The binder covers a surface of acylphosphatase from Granulicatella built mainly from helix, with a strip of strand along one edge. The target, which may be one domain of a longer protein, has this sequence: MITLRLRVWGLVQGVGFRFYTKRLADQLQINGMVKNKIDASVEIIVQDTPERAYAFVDRVKTSPPSPYAKIRSSTLEIIENEPIYKGFSIYY

The binder is a nanobody, a single antibody domain that meets its target through three loops (CDR1, CDR2 and CDR3) and part of its framework. The starting design was: QVQLQESGGGLVQAGGSLRLSCAASGSITGIGLVTWYRQAPGKQREWVATMLRNGDTNYASSVEGRFTLSRDNAKNTVYLQMNSLKPEDTAVYYCNLFDDGKFYWGQGTQVTVSS

This is the structural model for those sequences.
């Protein structure tokens, strides 16, 4: 089990990005969350087996769930001491 | 129709090096997302390293600085260069490919590091 924090910048807020990300995560049964940040970025937390977590991150980065989104830059880090996520939620 | 084959394992003295290969054949769209795991006898499978489709790499802390991923897209092969090997690196090494929505696993290759 691994927890990844993906943060994306670009045309990522106001384009349905959180909704489509949750829809994709639910289809793939990925645990975690997605949240808009004040700096206009989006934060995504993914918690699953490493292969599933990295597959989800790869899908989001190379084929963003929202057809209107453009990811200009991103960061990815492994994080620890997170709560156990059950399902995938939009946080506000 | 997709086959994934690890190779390059063997017996090596501590401090030595090995290069593992993960080669894909069959109906794949590309050697894009590859994850290496290892499993020592009596232990749970441990994540080692991942190469993302864009070439970014992440490593487990136990191997960072000693192991390096690289990729040859023409040969559909990802390599794991393992330097400064320790007895603790002894395990069967498995690769996993994510391609076109599916996961594929190889059979594993044995790495044995003697003291």
């Amino acid at each position: 089990m691994i927890t990844l924090r993906l943060r994306v910048w670009g045309l990522v807020q106001g384009v349905g990005f959180r909704f489509y990300t949750k829809r994709l995560a639910d289809q793939l049964q990925i645990n975690g969350m997605v949240k808009n940040k004040i700096d206009a970025s989006v934060e995504i937390i993914v918690q699953d087996t490493p292969e599933r977590a990295y597959a989800f991150v790869d899908r989001v980065k190379t084929s963003p769930p929202s057809p209107y989104a453009k990811i200009r830059s991103s960061t990815l880090e492994i994080i620890e001491n997170e709560p156990i996520y059950k399902g995938f939620s939009i946080y506000y | 129709q997709v086959q994934l084959q690890e190779s390059g394992g063997g017996l090596v003295q501590a401090g030595g090096s090995l290069r593992l290969s993960c080669a894909a054949s069959g109906s794949i769209t590309g050697i894009g997302l590859v994850t290496w795991y290892r499993q020592a006898p009596g232990k749970q499978r441990e994540w080692v390293a991942t190469m993302l489709r864009n070439g970014d790499t992440n490593y487990a802390s136990s191997v960072e600085g000693r192991f390096t991923l690289s990729r040859d897209n023409a040969k559909n092969t990802v390599y794991l260069q393992m330097n400064s090997l320790k007895p603790e690196d002894t395990a069967v090494y498995y690769c996993n490919l994510f391609d076109d929505g599916k996961f594929y696993w190889g059979q594993g290759t044995q790495v044995t590091v003697s003291s």

Numbering runs sequentially along each chain as shown, not by an antibody scheme. The target's helical residues at the site are P50, E51, R52, Y54, A55, V57, D58, K61 and T62; its strand residues are I2, L76, E77 and I78. The patch thus mixes an aromatic ring and greasy side chains with acids (E51, D58, E77) and bases (R52, K61).

In the starting design, the binder's L33 in CDR1 sat against the target's Y54 and A55. In CDR2, T50, L52 and N58 gathered around Y54, with N58 also hydrogen-bonded to it, while R53 formed a salt bridge with D58 and D56 formed one with K61. In CDR3, F98 lay on A55, and F103 covered E51, R52 and A55. The framework added Y37 on P50 and E51, W47 on I2, P50, Y54 and I78, and W105 on E51.

Structures and outcomes alike were computed: each effect was judged by how a structure prediction model rated the interface, and nothing was measured in a laboratory. Each variant was compared with the incumbent, the best design so far.

### Variant 1: L33->F

The single CDR1 mutation L33->F was predicted to impair binding severely, and the incumbent kept L33. That leucine had rested on the target's Y54 and A55. With phenylalanine, the model no longer settled on a placement of the binder that could be trusted, so no new contacts can be read. The larger, aromatic side chain was probably a poor fit in a space that leucine filled.

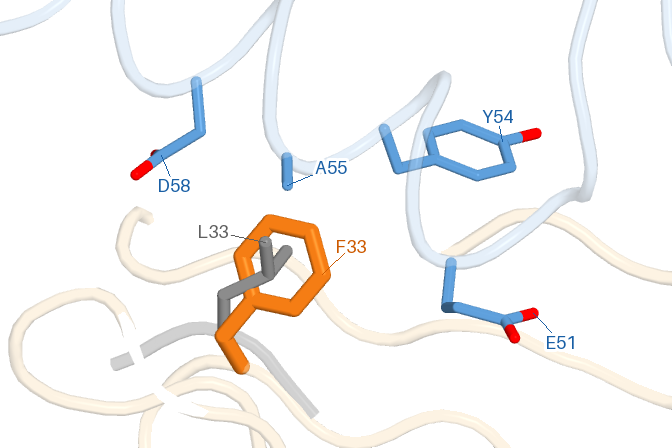
Close-up of L33->F beside the target's E51, Y54, A55 and D58, with the old side chain in gray, the new one in orange and the target's residues in blue. In every panel, a dashed line is a polar contact in that particular model; the text follows the consensus of the predictions, so the two can differ.

### Variant 2: T50->K and N96->Y

This variant joined T50->K in CDR2 to N96->Y in CDR3. It ranked far lower than the incumbent, and neither mutation was kept. T50 had touched the target's Y54, while N96 had only grazed E51. The variant's pose was too uncertain to show what replaced those contacts. Lysine brought both length and charge to a spot held by a small polar residue, which may have hurt, but the pair was not separated.

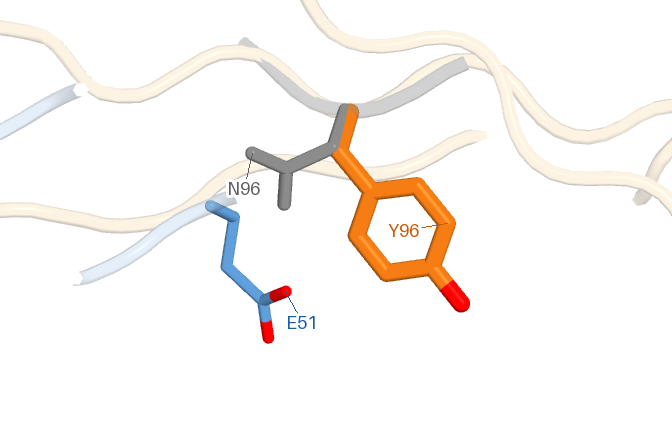
Close-up of N96->Y near the target's E51, with the variant laid onto the earlier design's pose.

### Variant 3: R53->S

The lone mutation R53->S, in CDR2, was predicted to improve binding, and S53 entered the incumbent. The arginine had contacted the target's D58 and formed a salt bridge with it. Serine gave up that charge pairing but made two hydrogen bonds to D58, one from its backbone and one from its side chain, and the neighboring L52 now reached D58 as well. The likely reason is that a small polar residue suited this spot better than a long charged one.

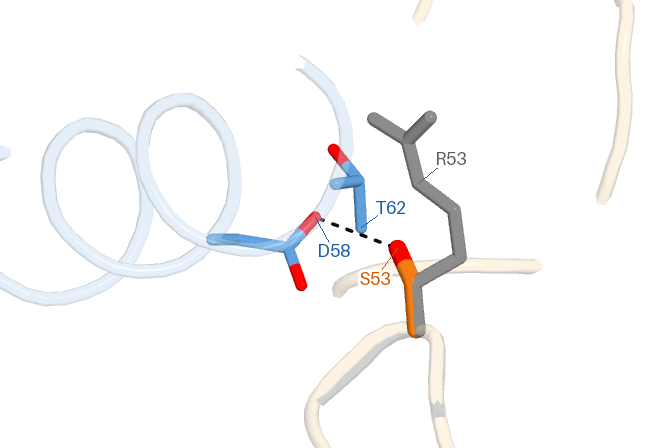
Close-up of R53->S near the target's D58 and T62.

### Variant 4: L33->I, S53->A, N58->F and F98->L

Four mutations, L33->I, S53->A, N58->F and F98->L, were made together, and the set was disfavored by the calculation. None was carried forward. A53 kept only a faint touch on the target's D58, losing both of serine's hydrogen bonds. F58 gained L76 but lost the hydrogen bond to Y54. I33 exchanged Y54 for D58, and L98 stayed on A55. Elsewhere, L52 let go of D58 and W105 of E51. The lost polar contacts are a plausible cause, though the set cannot say which mutation mattered most.

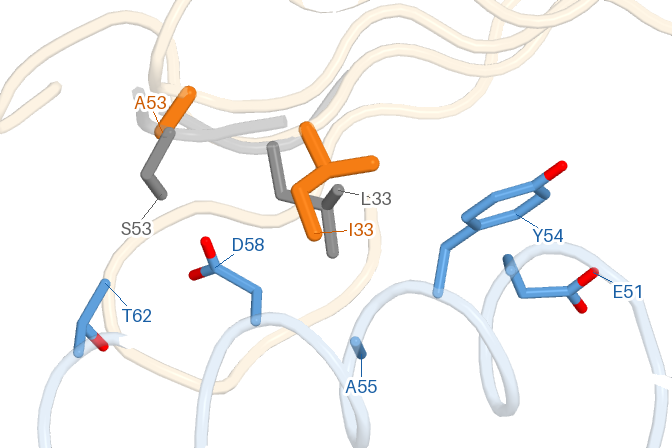
Close-up of L33->I and S53->A among the target's E51, Y54, A55, D58 and T62.

### Variant 5: T50->I and F98->H

T50->I in CDR2 and F98->H in CDR3 formed the next pair, which was predicted to diminish binding greatly; the incumbent stayed as it was. Both new residues held their old partners, I50 on the target's Y54 and H98 on A55. The visible losses lay elsewhere, in L52's contact with D58 and W105's with E51. These contacts only partly explain so large a drop, and they do not show which mutation caused it.

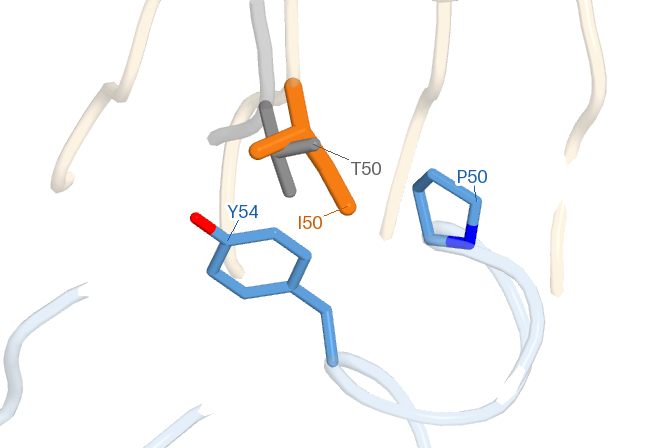
Close-up of T50->I near the target's P50 and Y54.

### Variant 6: T50->P and L52->D

With T50->P and L52->D, two neighboring CDR2 positions changed at once. The variant ranked far below the incumbent, which kept T50 and L52. T50 had touched the target's Y54, and L52 had lain on Y54 and D58; neither replacement could be placed with confidence. Aspartate at 52 put a negative charge where leucine had met the acidic D58, a likely source of repulsion, although the proline may have contributed too.

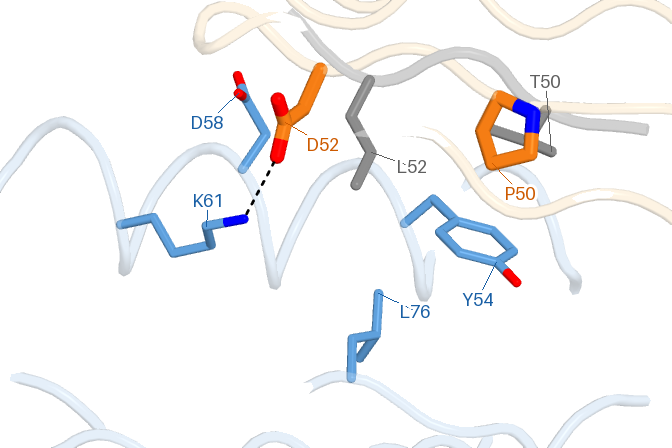
Close-up of L52->D and T50->P near the target's Y54, D58, K61 and L76.

### Variant 7: D56->W and F103->N

The mutations here were D56->W in CDR2 and F103->N in CDR3. Together they were strongly disfavored by the calculation, and both were dropped. D56 had held the salt bridge to the target's K61, and F103 had covered E51, R52 and A55. The predicted placement was unreliable, so the new side chains' contacts are unknown. Tryptophan cannot supply the lost negative charge, and asparagine offers far less greasy surface than phenylalanine; either loss could have weighed on the result.

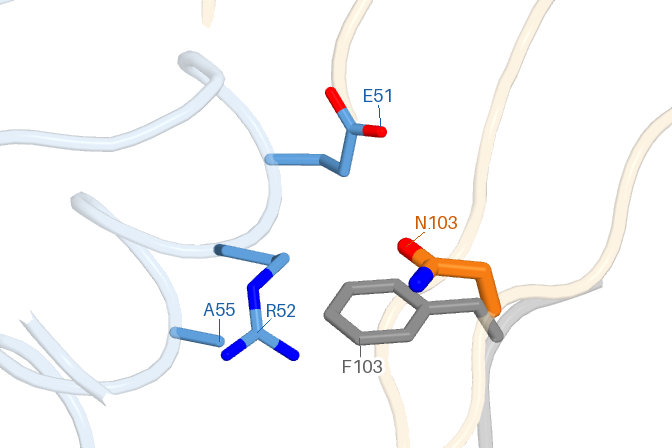
Close-up of F103->N near the target's E51, R52 and A55, with the variant laid onto the earlier design's pose.

### Variant 8: T29->D

The CDR1 mutation T29->D, tested alone, left predicted binding about where it was, and the incumbent kept T29. Neither the threonine nor the aspartate had a steady contact with the target. A position that meets nothing on the other side would be expected to tolerate such a change.

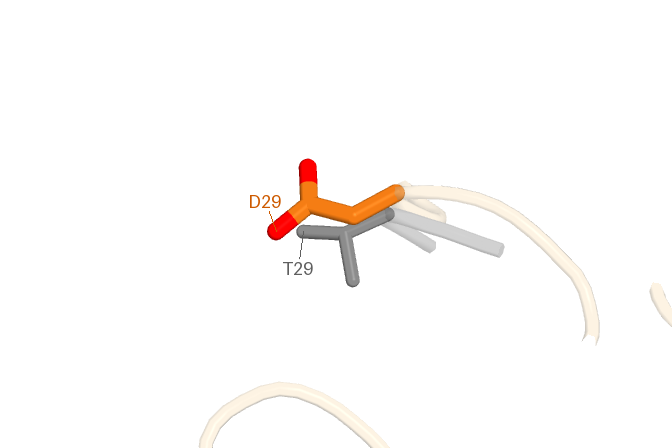
Close-up of T29->D, with no target residue near enough to be drawn.

### Variant 9: T50->I, D56->G, F98->V and F103->Y

This set spanned two loops, with T50->I and D56->G in CDR2 and F98->V and F103->Y in CDR3. It was predicted to impair binding severely, and none of it was retained. The incumbent's side chains there had met the target's Y54, K61, A55 and the E51–R52–A55 stretch, but the variant had no dependable pose to compare. Glycine has no side chain with which to pair with K61, one probable cost among several that cannot be told apart.

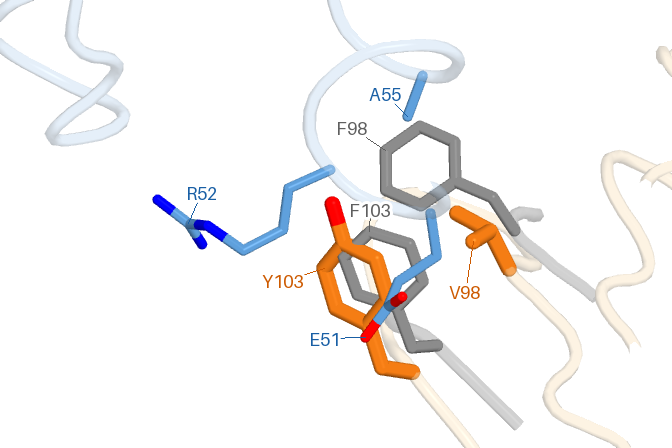
Close-up of F103->Y and F98->V near the target's E51, R52 and A55.

### Variant 10: T50->L, L52->Y, N58->L and F103->K

T50->L, L52->Y and N58->L altered CDR2, while F103->K altered CDR3. The combination ranked far lower, and the incumbent was unchanged. Three of the replaced residues had surrounded the target's Y54, with L52 also on D58 and N58 hydrogen-bonded to Y54; F103 had covered E51, R52 and A55. No trustworthy arrangement emerged for the new side chains. Leucine at 58 cannot make a side-chain hydrogen bond, which may be part of the loss, but the mutations were not isolated.

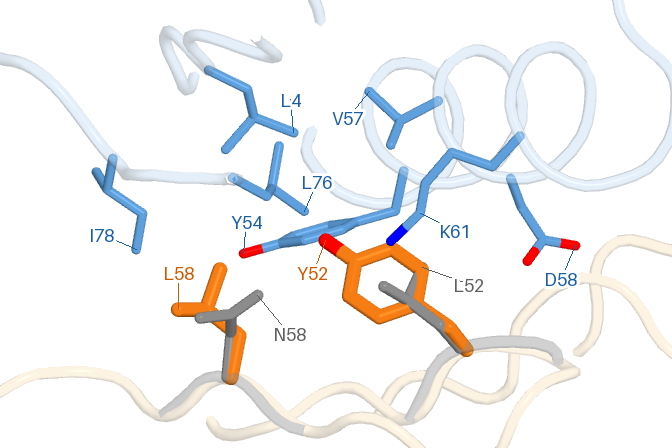
Close-up of L52->Y and N58->L near target residues including Y54, D58, K61 and L76, with the variant laid onto the earlier design's pose.

### Variant 11: D56->E and N58->Q

Two conservative CDR2 mutations, D56->E and N58->Q, were predicted to boost binding as a pair. Both joined S53 in the incumbent. E56 preserved the salt bridge with the target's K61. Q58 preserved the hydrogen bond and contact with Y54 and added L76. Each new side chain is longer by one carbon but keeps its predecessor's chemistry, so extra reach is a reasonable explanation, with the credit shared between them.

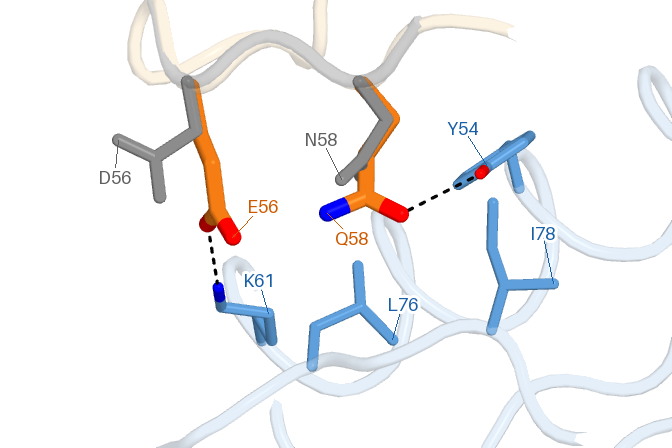
Close-up of N58->Q and D56->E near the target's Y54, K61, L76 and I78.

### Variant 12: S53->R, Q58->N, D99->H and K102->V

Here S53->R and Q58->N restored two starting residues, while D99->H and K102->V changed CDR3. The set was predicted to impair binding, and the incumbent held. R53 regained its salt bridge with the target's D58, kept a backbone hydrogen bond to it and also touched T62. N58 still bonded to Y54 but lost L76. Positions 99 and 102 had no steady contact before or after. The shorter reach at 58 may have contributed, though the cause remains shared among the mutations.

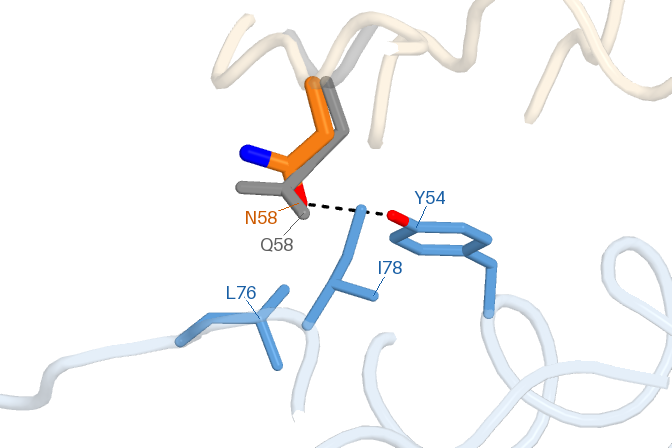
Close-up of Q58->N near the target's Y54, L76 and I78.

### Variant 13: L33->Y, S53->Y, N96->H and F103->W

Four ring-bearing residues arrived together through L33->Y, S53->Y, N96->H and F103->W. The calculation disfavored the set heavily, and all four were discarded. The incumbent had L33 on the target's Y54 and A55, S53 hydrogen-bonded to D58, N96 just brushing E51, and F103 over E51, R52 and A55. The model gave no firm placement for the replacements. Crowding is a fair suspicion, since every new side chain was larger than the old one.

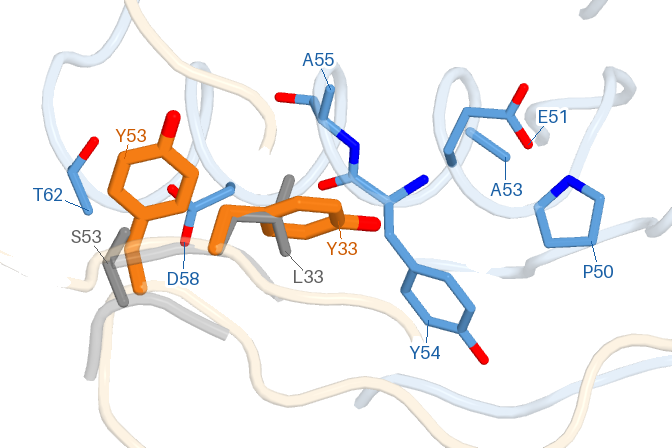
Close-up of L33->Y and S53->Y near target residues including E51, Y54, A55 and D58, with the variant laid onto the earlier design's pose.

### Variant 14: T29->D, N54->D, Q58->H and N96->L

T29->D in CDR1, N54->D and Q58->H in CDR2, and N96->L in CDR3 were combined. The variant ranked higher than the incumbent, and all four mutations were carried forward. D54 formed a salt bridge with the target's K61, where N54 had made only slight contact. H58 kept its hydrogen bond to Y54, added one to the backbone of L76, and spread over L76, E77 and I78. L96 settled on E51, and L52 gained L76, while Y37 lost its hydrogen bond to the backbone of E51. D29 again met nothing. The added charge pairing and broader contact probably helped, but the gain belongs to the set.

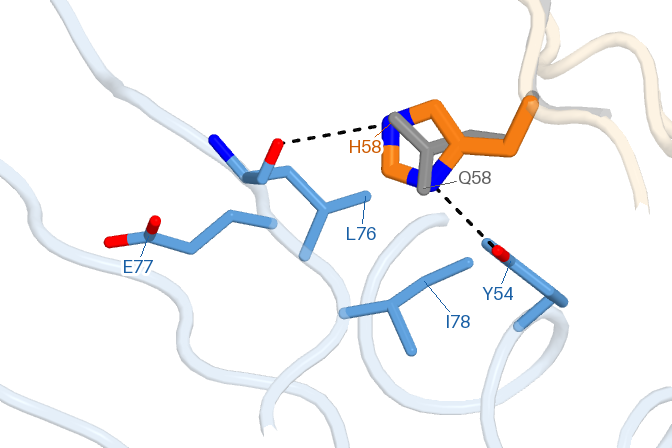
Close-up of Q58->H near the target's Y54, L76, E77 and I78.

### Variant 15: L33->I and D54->P

L33->I was paired with D54->P, and binding was predicted to fall sharply. The incumbent retained L33 and D54. I33 stayed on the target's Y54 and D58 but left A55, and P54 had no steady contact, ending the salt bridge with K61. S53 also lost both hydrogen bonds to D58, and H58 lost E77. Proline cannot replace aspartate's charge, a probable part of the damage, though L33->I changed alongside it.

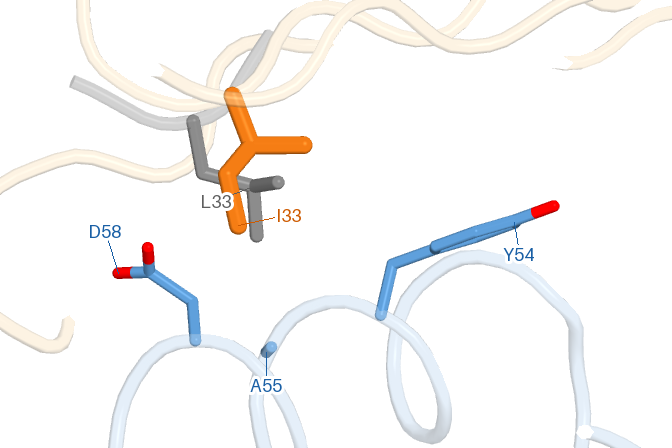
Close-up of L33->I near the target's Y54, A55 and D58.

### Variant 16: L33->Q, S53->K, F98->I and F103->V

The set L33->Q, S53->K, F98->I and F103->V was predicted to diminish binding greatly, leaving the incumbent intact. Some contacts were gained: Q33's side chain hydrogen-bonded to the backbone of the target's E51 and A55, and I98 touched E51 as well as A55. K53 held D58 through a backbone hydrogen bond and direct contact. V103, however, lost steady contact altogether, and H58 lost its hydrogen bond to Y54. Valine's smaller size may explain the gap left by F103, but the mutations acted together.

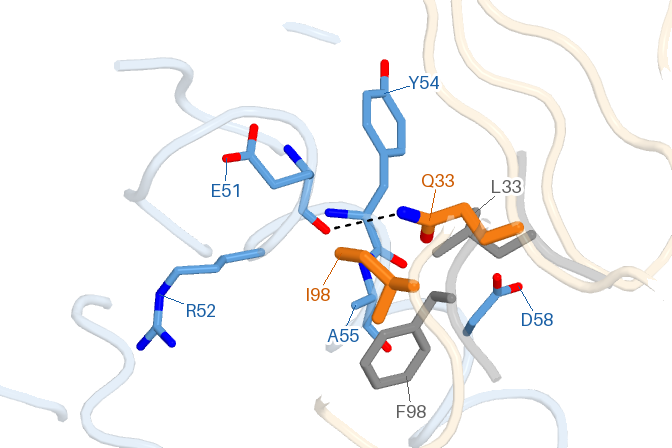
Close-up of L33->Q and F98->I near the target's E51, R52, Y54, A55 and D58.

### Variant 17: L52->Y

L52->Y, made alone in CDR2, ranked far below the incumbent, so L52 stayed. The leucine had lain against the target's Y54, D58 and L76. Tyrosine left the model without a convincing pose. Because nothing else changed, the loss can be assigned to this substitution, most likely because the side chain was too bulky for the space.

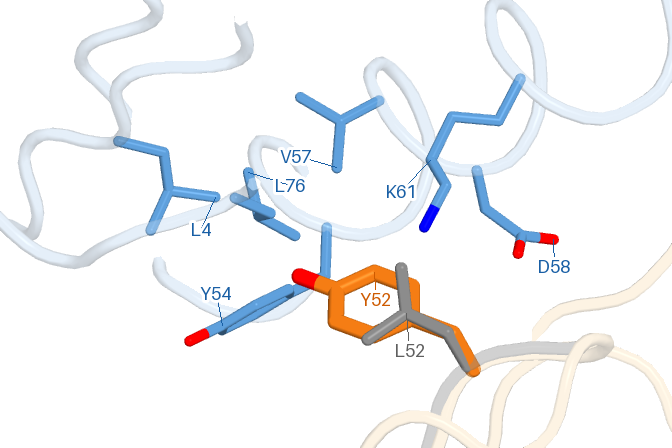
Close-up of L52->Y near target residues including Y54, D58, K61 and L76, with the variant laid onto the earlier design's pose.

### Variant 18: L52->G and E56->R

Both mutations, L52->G and E56->R, lay in CDR2, and the pair was very strongly disfavored by the calculation. The incumbent kept L52 and E56. G52 barely reached the target's D58, losing Y54 and L76. R56 replaced a salt bridge with a positive charge close to the positive K61. Contacts also fell away at L33 with A55, at Y37 with P50, and in H58's hydrogen bond to Y54. Lost greasy surface and like-charge repulsion both fit the result, in unknown proportion.

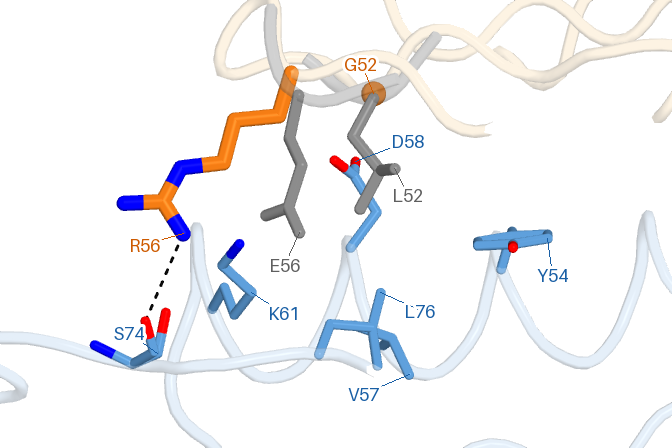
Close-up of L52->G and E56->R near target residues including Y54, D58, K61 and L76.

### The final design

The best design was the incumbent set by variant 14. It differs from the start by T29->D, R53->S, N54->D, D56->E, N58->H and N96->L, and it was predicted to bind far better than the starting design, with a confidently modelled interface. Its sequence is: QVQLQESGGGLVQAGGSLRLSCAASGSIDGIGLVTWYRQAPGKQREWVATMLSDGETHYASSVEGRFTLSRDNAKNTVYLQMNSLKPEDTAVYYCLLFDDGKFYWGQGTQVTVSS

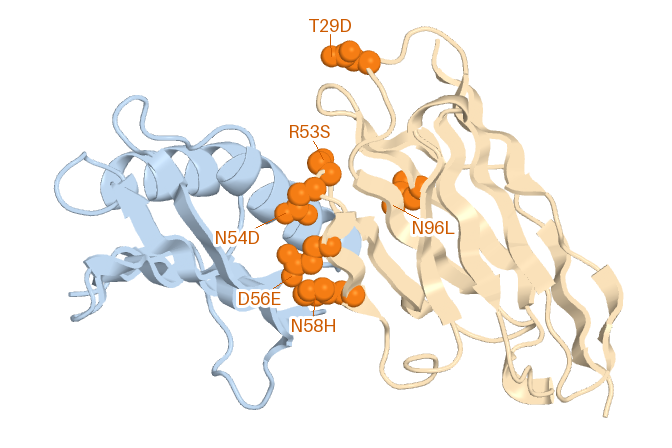
The whole final complex, with the target in pale blue, the binder in pale orange and the side chains that differ from the start as orange spheres.

### What this target wants from a binder

The predictions favor a compact greasy center around the target's Y54 and A55. At 33 and 52 they favor leucine: L33->F and L52->Y were each heavily disfavored alone, and every other replacement there belonged to a losing set. T50, F98 and F103 also look worth keeping, with less certainty, because they were changed only in combinations, all of which lost.

Around that center, polar and charged side chains appear to need the right size and sign. Serine at 53 is favored for hydrogen bonding to D58; its gain over arginine was isolated, so a salt bridge was not automatically the better choice. Near K61, acids at 54 and 56 are favored, while proline at 54 and tryptophan, glycine or arginine at 56 appeared only in losing sets. At 58, the predictions favor a side chain that bonds to Y54 and reaches the strand at L76, as glutamine and then histidine did within winning sets. Leucine at 96 likewise came with a winning set, against E51.

The main things to avoid are bulk at 33 and 52, loss of the acids facing K61, and loss of the aromatic cover at 103. Position 29, which meets no target residue, appears free to vary. The framework residues Y37 and W47 support the interface throughout, but they were never changed, so their importance remains untested.